User: The target is a MarR family transcriptional regulator from Bacilli: MANFKNNAVKSMVVMRKAFRTIDARVSESFKVDHLTPTQFGVLDVLYAKGPMKIAELLDSMLATSGNMTVVIRNMEKKGWVTRTTCPHDKRAYLVGLTEQGRQVIEHALPLHIAKVEETFSVLTEDEQAELIRLLKKFKPCEQNNLQNQK
The starting minibinder is: GISKEDIKLYKYYSMMFDFMDFVFYNYDYETQGVSEEAQKMADEQIAEFVKEMKKYYSEEEVKEKVELMREILKTGNTDADNLDWDI

Co-folded model of the target and the binder:
Amino acid sequence: MANFKNNAVKSMVVMRKAFRTIDARVSESFKVDHLTPTQFGVLDVLYAKGPMKIAELLDSMLATSGNMTVVIRNMEKKGWVTRTTCPHDKRAYLVGLTEQGRQVIEHALPLHIAKVEETFSVLTEDEQAELIRLLKKFKPCEQNNLQNQK
Amino acid sequence: GISKEDIKLYKYYSMMFDFMDFVFYNYDYETQGVSEEAQKMADEQIAEFVKEMKKYYSEEEVKEKVELMREILKTGNTDADNLDWDI
Repeated sequence: MANFKNNAVKSMVVMRKAFRTIDARVSESFKVDHLTPTQFGVLDVLYAKGPMKIAELLDSMLATSGNMTVVIRNMEKKGWVTRTTCPHDKRAYLVGLTEQGRQVIEHALPLHIAKVEETFSVLTEDEQAELIRLLKKFKPCEQNNLQNQK
Repeated sequence: GISKEDIKLYKYYSMMFDFMDFVFYNYDYETQGVSEEAQKMADEQIAEFVKEMKKYYSEEEVKEKVELMREILKTGNTDADNLDWDI
């Protein structure tokens, strides 16, 4: 069997593998409300931050999911979001939650949080704290001393 | 430095994780598939995967890895339990 000899490279691969596994498992909660991960992300951002331009929504998203215009159009057809012309820039649209979209995210978010807790239960509370501590070391180097990392 | 074996494994896992990320964000559980546009992008990624993996693996090994990629695309299962952890 092949084995990594470089621990930095191995750490990179193992972290990506673990993250892929975590994402797949936590996303199981989205099926209850018939959401893709991208649709959940859109609803979550709009719920937290309110109506915004598509460009601002893209900047707030954690990952690129291809054509956001198509995603928004499909969610509009489902009745979850609406587009209105921006009063201050007629070339732009504001995307916002409908009441139905709000109800969907308000139902989906607690289910997602519960799935996250379940997924991370393979680690003890101390192990989760240590994981957070280790991962925070990747912050920009010049500001680390001012933040007093733990 | 980095051994040739580590380079081979790094490239394999990197391309597999990129493909799994792609499927994760494009797979629709309700339709049990991806859009026509995403299918084309998936086929292009598999073609690039084959081109790169032939530098390191036999044709039989590459075919097995492609079969795994096709199963991931078909099922939407991007859990990394699909990949060997013994490494």

Reply: Every structure here is computed, and each effect comes from a prediction's assessment of the interface rather than a measurement.

User: The binder's loop residue I2 grazes target V9. Which binds more strongly, I2->V or the starting design?

Reply: Neither; they look equivalent in the prediction. Valine just brushes target N6, so this position probably contributes little. The start remains the working design.

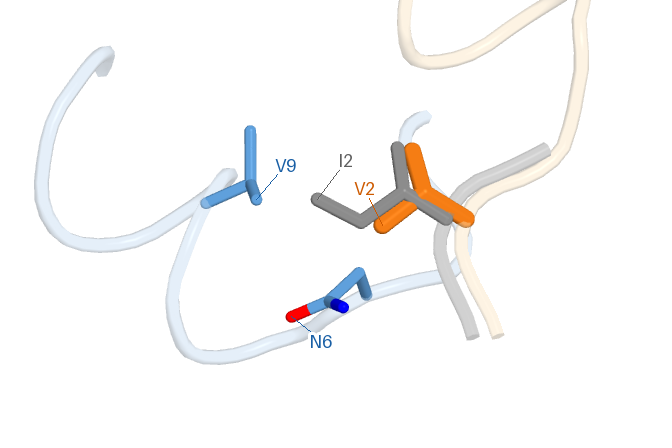
I2->V near target N6 and V9, with the old side chain gray, the new one orange and target residues blue. Here and below, any dashes link polar atoms that lie close in one sampled model; some don't hold up in repeat predictions, and the text doesn't count them.

User: Binder D81, in a loop near the C-terminus, forms a salt bridge with target R25. Does D81->W hurt binding?

Reply: No, predicted binding is essentially unchanged. Tryptophan finds no stable contact, and binder M20 and A80 lose packing, but binder N82 gains hydrogen bonds to target K17, which may compensate.

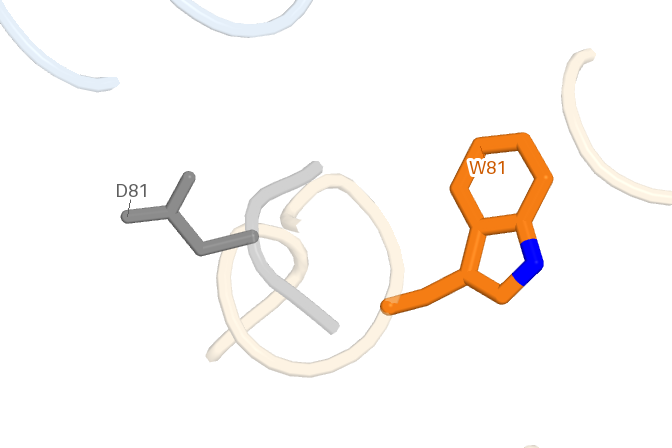
D81->W, with the old binder overlaid on the new pose and no target residue close enough to draw.

User: Y13, on the binder's first helix, rests against target F4 and V13. Is Y13->I an improvement?

Reply: No, it's a predicted step backward. Isoleucine keeps target V13 but loses F4, and binder D6 loses its hydrogen bond to target K5. The shorter, branched side chain probably fills this space less well.

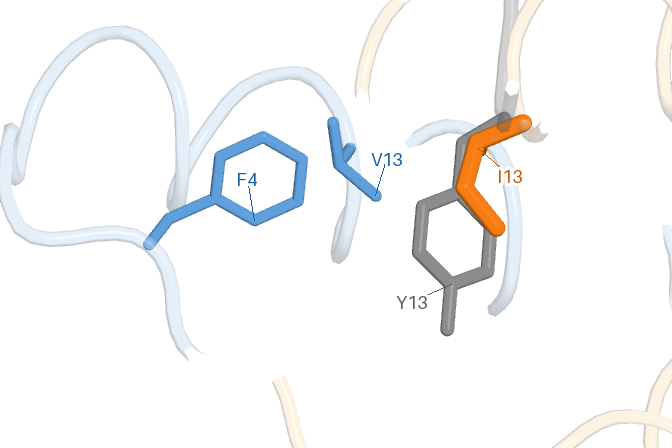
Y13->I beside target F4 and V13.

User: Binder D18, on the same helix, makes a salt bridge with target R16. Is D18->W worth pursuing?

Reply: No, it is predicted to bind worse. Tryptophan only skims R16, and its bulk apparently cannot replace the attraction between opposite charges.

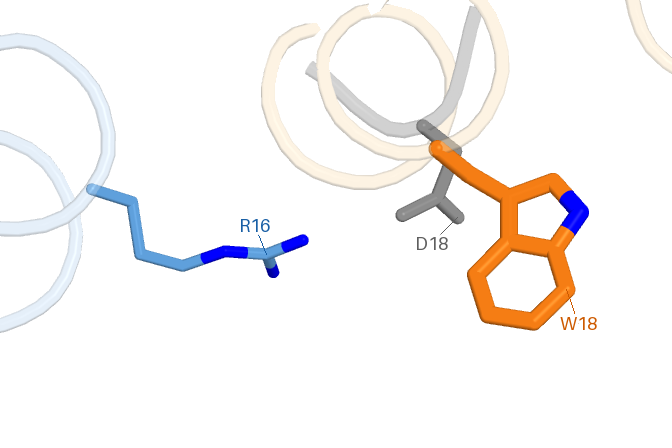
D18->W beside target R16.

User: Back to binder Y13, against target F4 and V13. Say we engineer in Y13->W: gain, loss or no real change?

Reply: No real change is predicted. Tryptophan keeps both contacts and adds target K17. Together with the isoleucine result, this suggests that a broad aromatic ring suits the site.

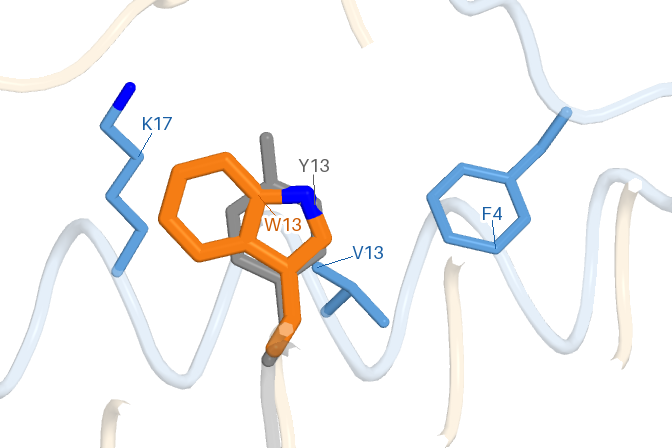
Y13->W among target F4, V13 and K17.

User: The binder's loop residue D84 hydrogen-bonds through its backbone to target K17. With D84->A, does the binder hold on any differently?

Reply: Not really; the modelled hold is the same. Alanine keeps that backbone bond, which likely makes the acidic side chain dispensable.

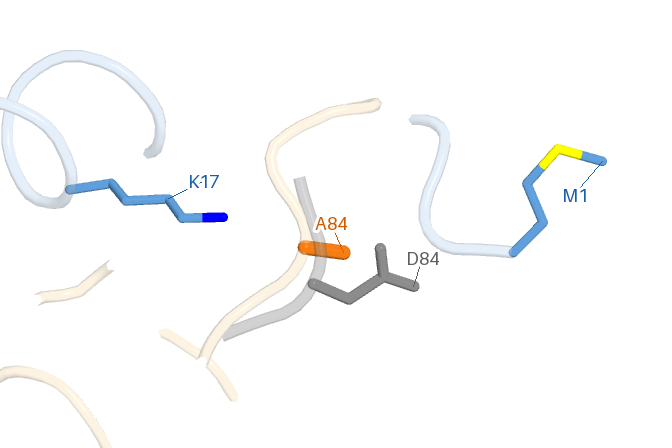
D84->A near target M1 and K17.

User: Binder L9, on the first helix, lies against target A2, N3 and F4. How does L9->R rank against the working design?

Reply: They look equivalent in predicted strength. Arginine still touches A2 and F4, and hydrogen-bonds to the backbone of A2 and N3. Its long stem may stand in for leucine while its tip finds polar partners.

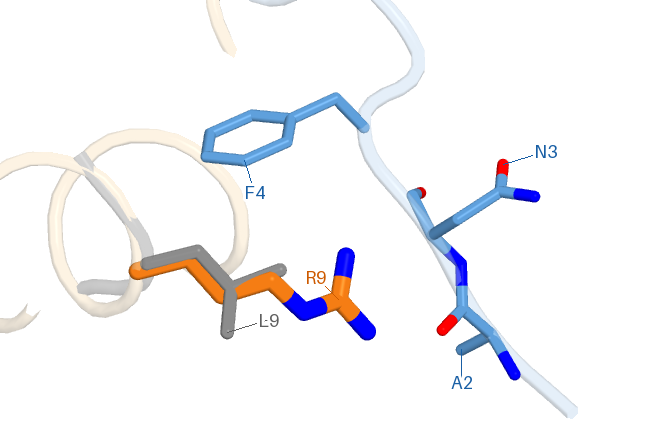
L9->R alongside target A2, N3 and F4.

User: Binder D28, in the loop after that helix, has only a glancing contact with target T36. Does D28->L hurt binding?

Reply: Yes, predicted binding suffers badly. The mutant cannot be placed reliably on the target, so its contacts are unknown. Aspartate may help shape the loop, but its faint contact doesn't explain a loss this large.

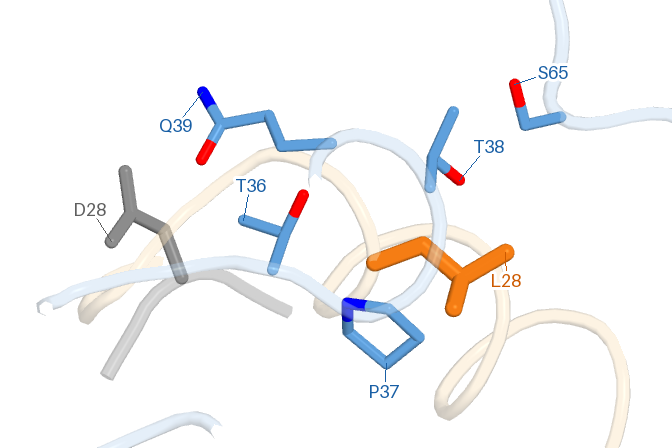
D28->L, overlaid on the earlier design's pose, near target T36, P37, T38, Q39 and S65.

User: Binder F17, on the first helix, sits against target V13, R16 and K17. Is F17->K an improvement?

Reply: No, the prediction makes it a step backward. Lysine touches only R16, and binder D18 and D21 both lose their salt bridges to that arginine. Adding positive charge to an already basic patch is the likely problem.

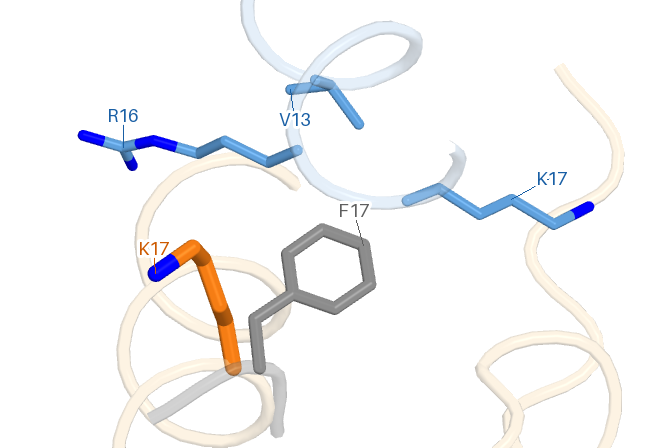
F17->K facing target V13, R16 and K17.

User: Binder D6, early in that helix, contacts target F4 and K5 and hydrogen-bonds to the backbone of K5 and N6. Is D6->E worth pursuing?

Reply: Not for binding, which is predicted to be unchanged. Glutamate preserves all those contacts, so there seems to be room for a longer acid.

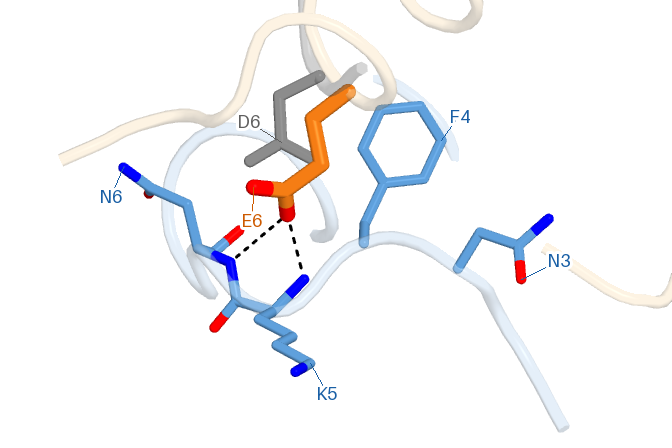
D6->E beside target N3, F4, K5 and N6.

User: Take binder F17 again, against target V13, R16 and K17. Is F17->L a gain, a loss or no real change?

Reply: A predicted gain. Leucine gives up target V13, keeps R16 and K17, and reaches R20, while the nearby salt bridges survive. It probably fits the hydrocarbon stems of these basic residues better than the ring does, without lysine's repulsion. This mutant becomes the working design.

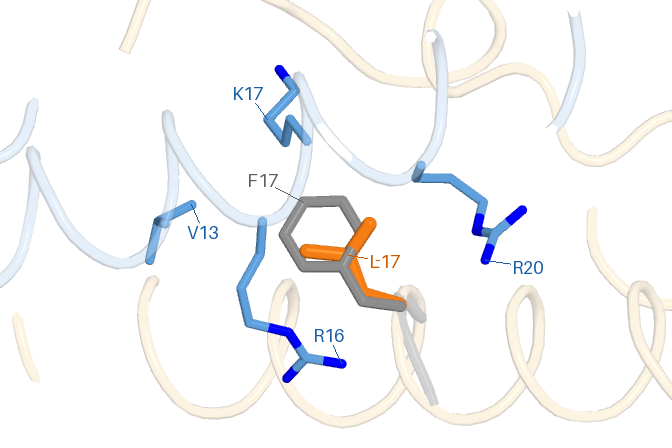
F17->L among target V13, R16, K17 and R20.

User: The binder's last residue, I87, now touches target F4 and V14, and its backbone hydrogen-bonds to target K10. Does I87->A change the hold?

Reply: Not really; it is predicted to hold as before. Alanine makes only faint contacts with the target's N-terminus, K10 and K17, suggesting that this tip is no essential anchor.

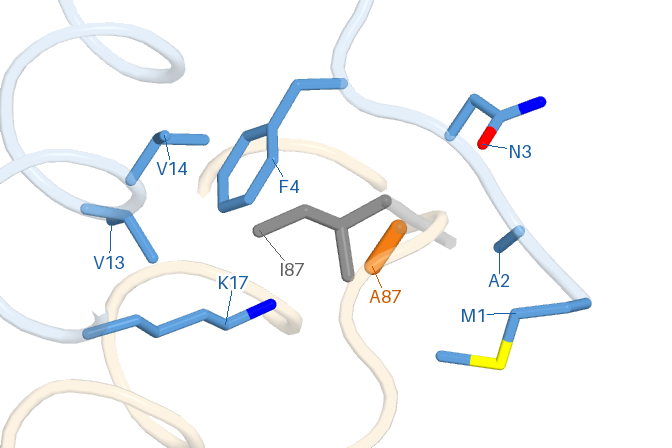
I87->A near target M1, A2, N3, F4, V13, V14 and K17.

User: Binder D21, on the first helix, forms salt bridges with target R16 and R20. Which binds more strongly, D21->Y or the working design?

Reply: The working design, by prediction. Tyrosine lies against target R20 and D23 and hydrogen-bonds to D23 and the backbone of F19. These contacts apparently cannot repay the lost charge pairing.

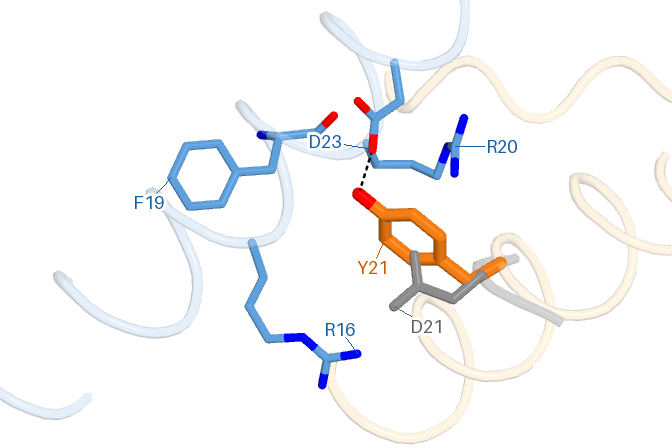
D21->Y among target R16, F19, R20 and D23.

User: Binder D6 still touches target F4 and K5 and bonds to the backbone of K5 and N6. Does D6->S hurt binding?

Reply: Yes, the predicted loss is large. Serine loses the hydrogen bonds and scarcely reaches F4 and K5. Since glutamate is tolerated, the site probably needs a carboxylate's reach and ability to accept backbone hydrogen bonds.

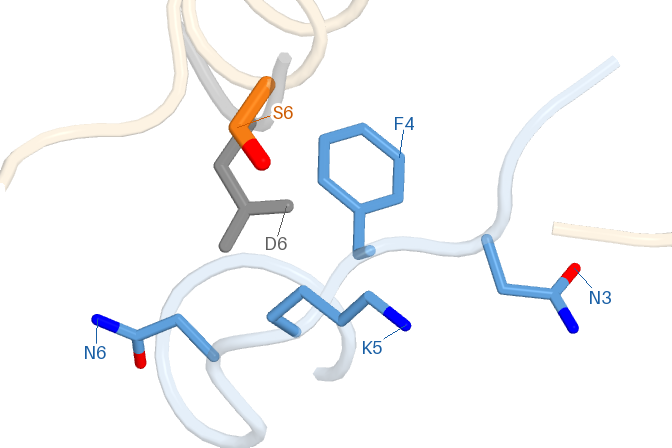
D6->S near target N3, F4, K5 and N6.

User: The binder's loop residue N82 has no stable contact with the target. Is N82->I an improvement?

Reply: Yes, a predicted improvement. Isoleucine has no stable contact either, but the backbones of binder A80 and L83 gain hydrogen bonds to target K17, and that of binder D81 gains one to target T21. Binder Y13 loses target F4. The benefit may be indirect, with the branched residue favoring a better-fitting loop shape. N82->I joins F17->L in the working design.

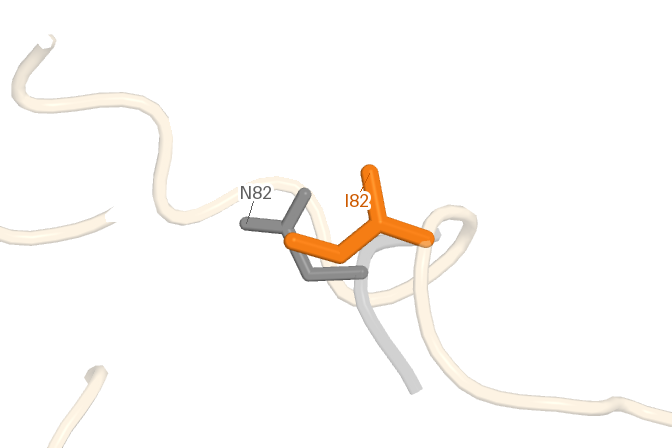
N82->I, with no target residue close enough to draw.

User: Binder D79, in the same loop, touches target T21 and forms a salt bridge with R25. Is D79->L worth pursuing?

Reply: No, it is expected to bind worse. Leucine rests against target A24 and R25, but the salt bridge goes, as do the three backbone bonds just gained. The aspartate probably holds this loop in register.

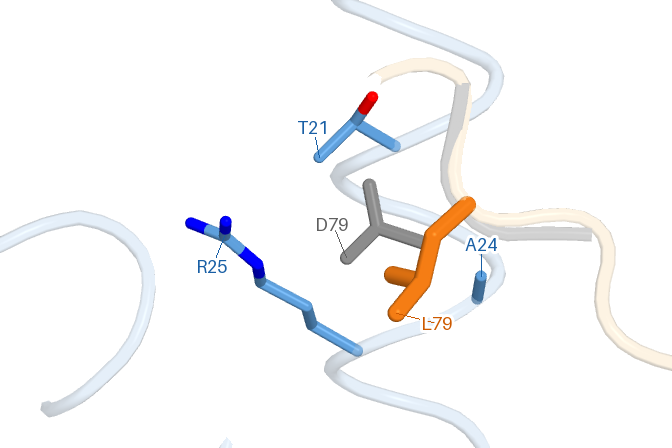
D79->L beside target T21, A24 and R25.

User: Which design is best overall?

Reply: F17->L/N82->I, which has a confidently modelled interface and is predicted to bind far better than the start: GISKEDIKLYKYYSMMLDFMDFVFYNYDYETQGVSEEAQKMADEQIAEFVKEMKKYYSEEEVKEKVELMREILKTGNTDADILDWDI

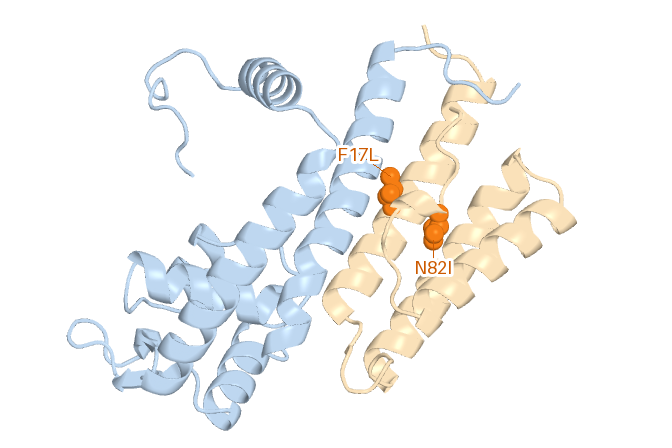
The final complex, with the target pale blue, the binder pale orange and the changed side chains as orange spheres.

User: What does this target want from a binder?

Reply: The predictions favor acids facing its arginines: binder D18 at target R16, D21 between R16 and R20, and D79 at R25. Among those basic side chains, binder position 17 does best with leucine, ahead of phenylalanine and then lysine.

Near the target's N-terminus, they favor aspartate or glutamate at binder position 6 to bond with the backbone, and a large aromatic at 13 over target V13. In the binder's C-terminal loop, they favor isoleucine at 82, apparently to present the backbone to target K17 and T21. Binder positions 2, 9, 81, 84 and 87 tolerate the mutations tried.

The changes to avoid, on these predictions, are trading binder D18, D21 or D79 for hydrophobic bulk, putting positive charge at 17, shrinking 13 to isoleucine and, above all, placing serine at 6 or leucine at 28.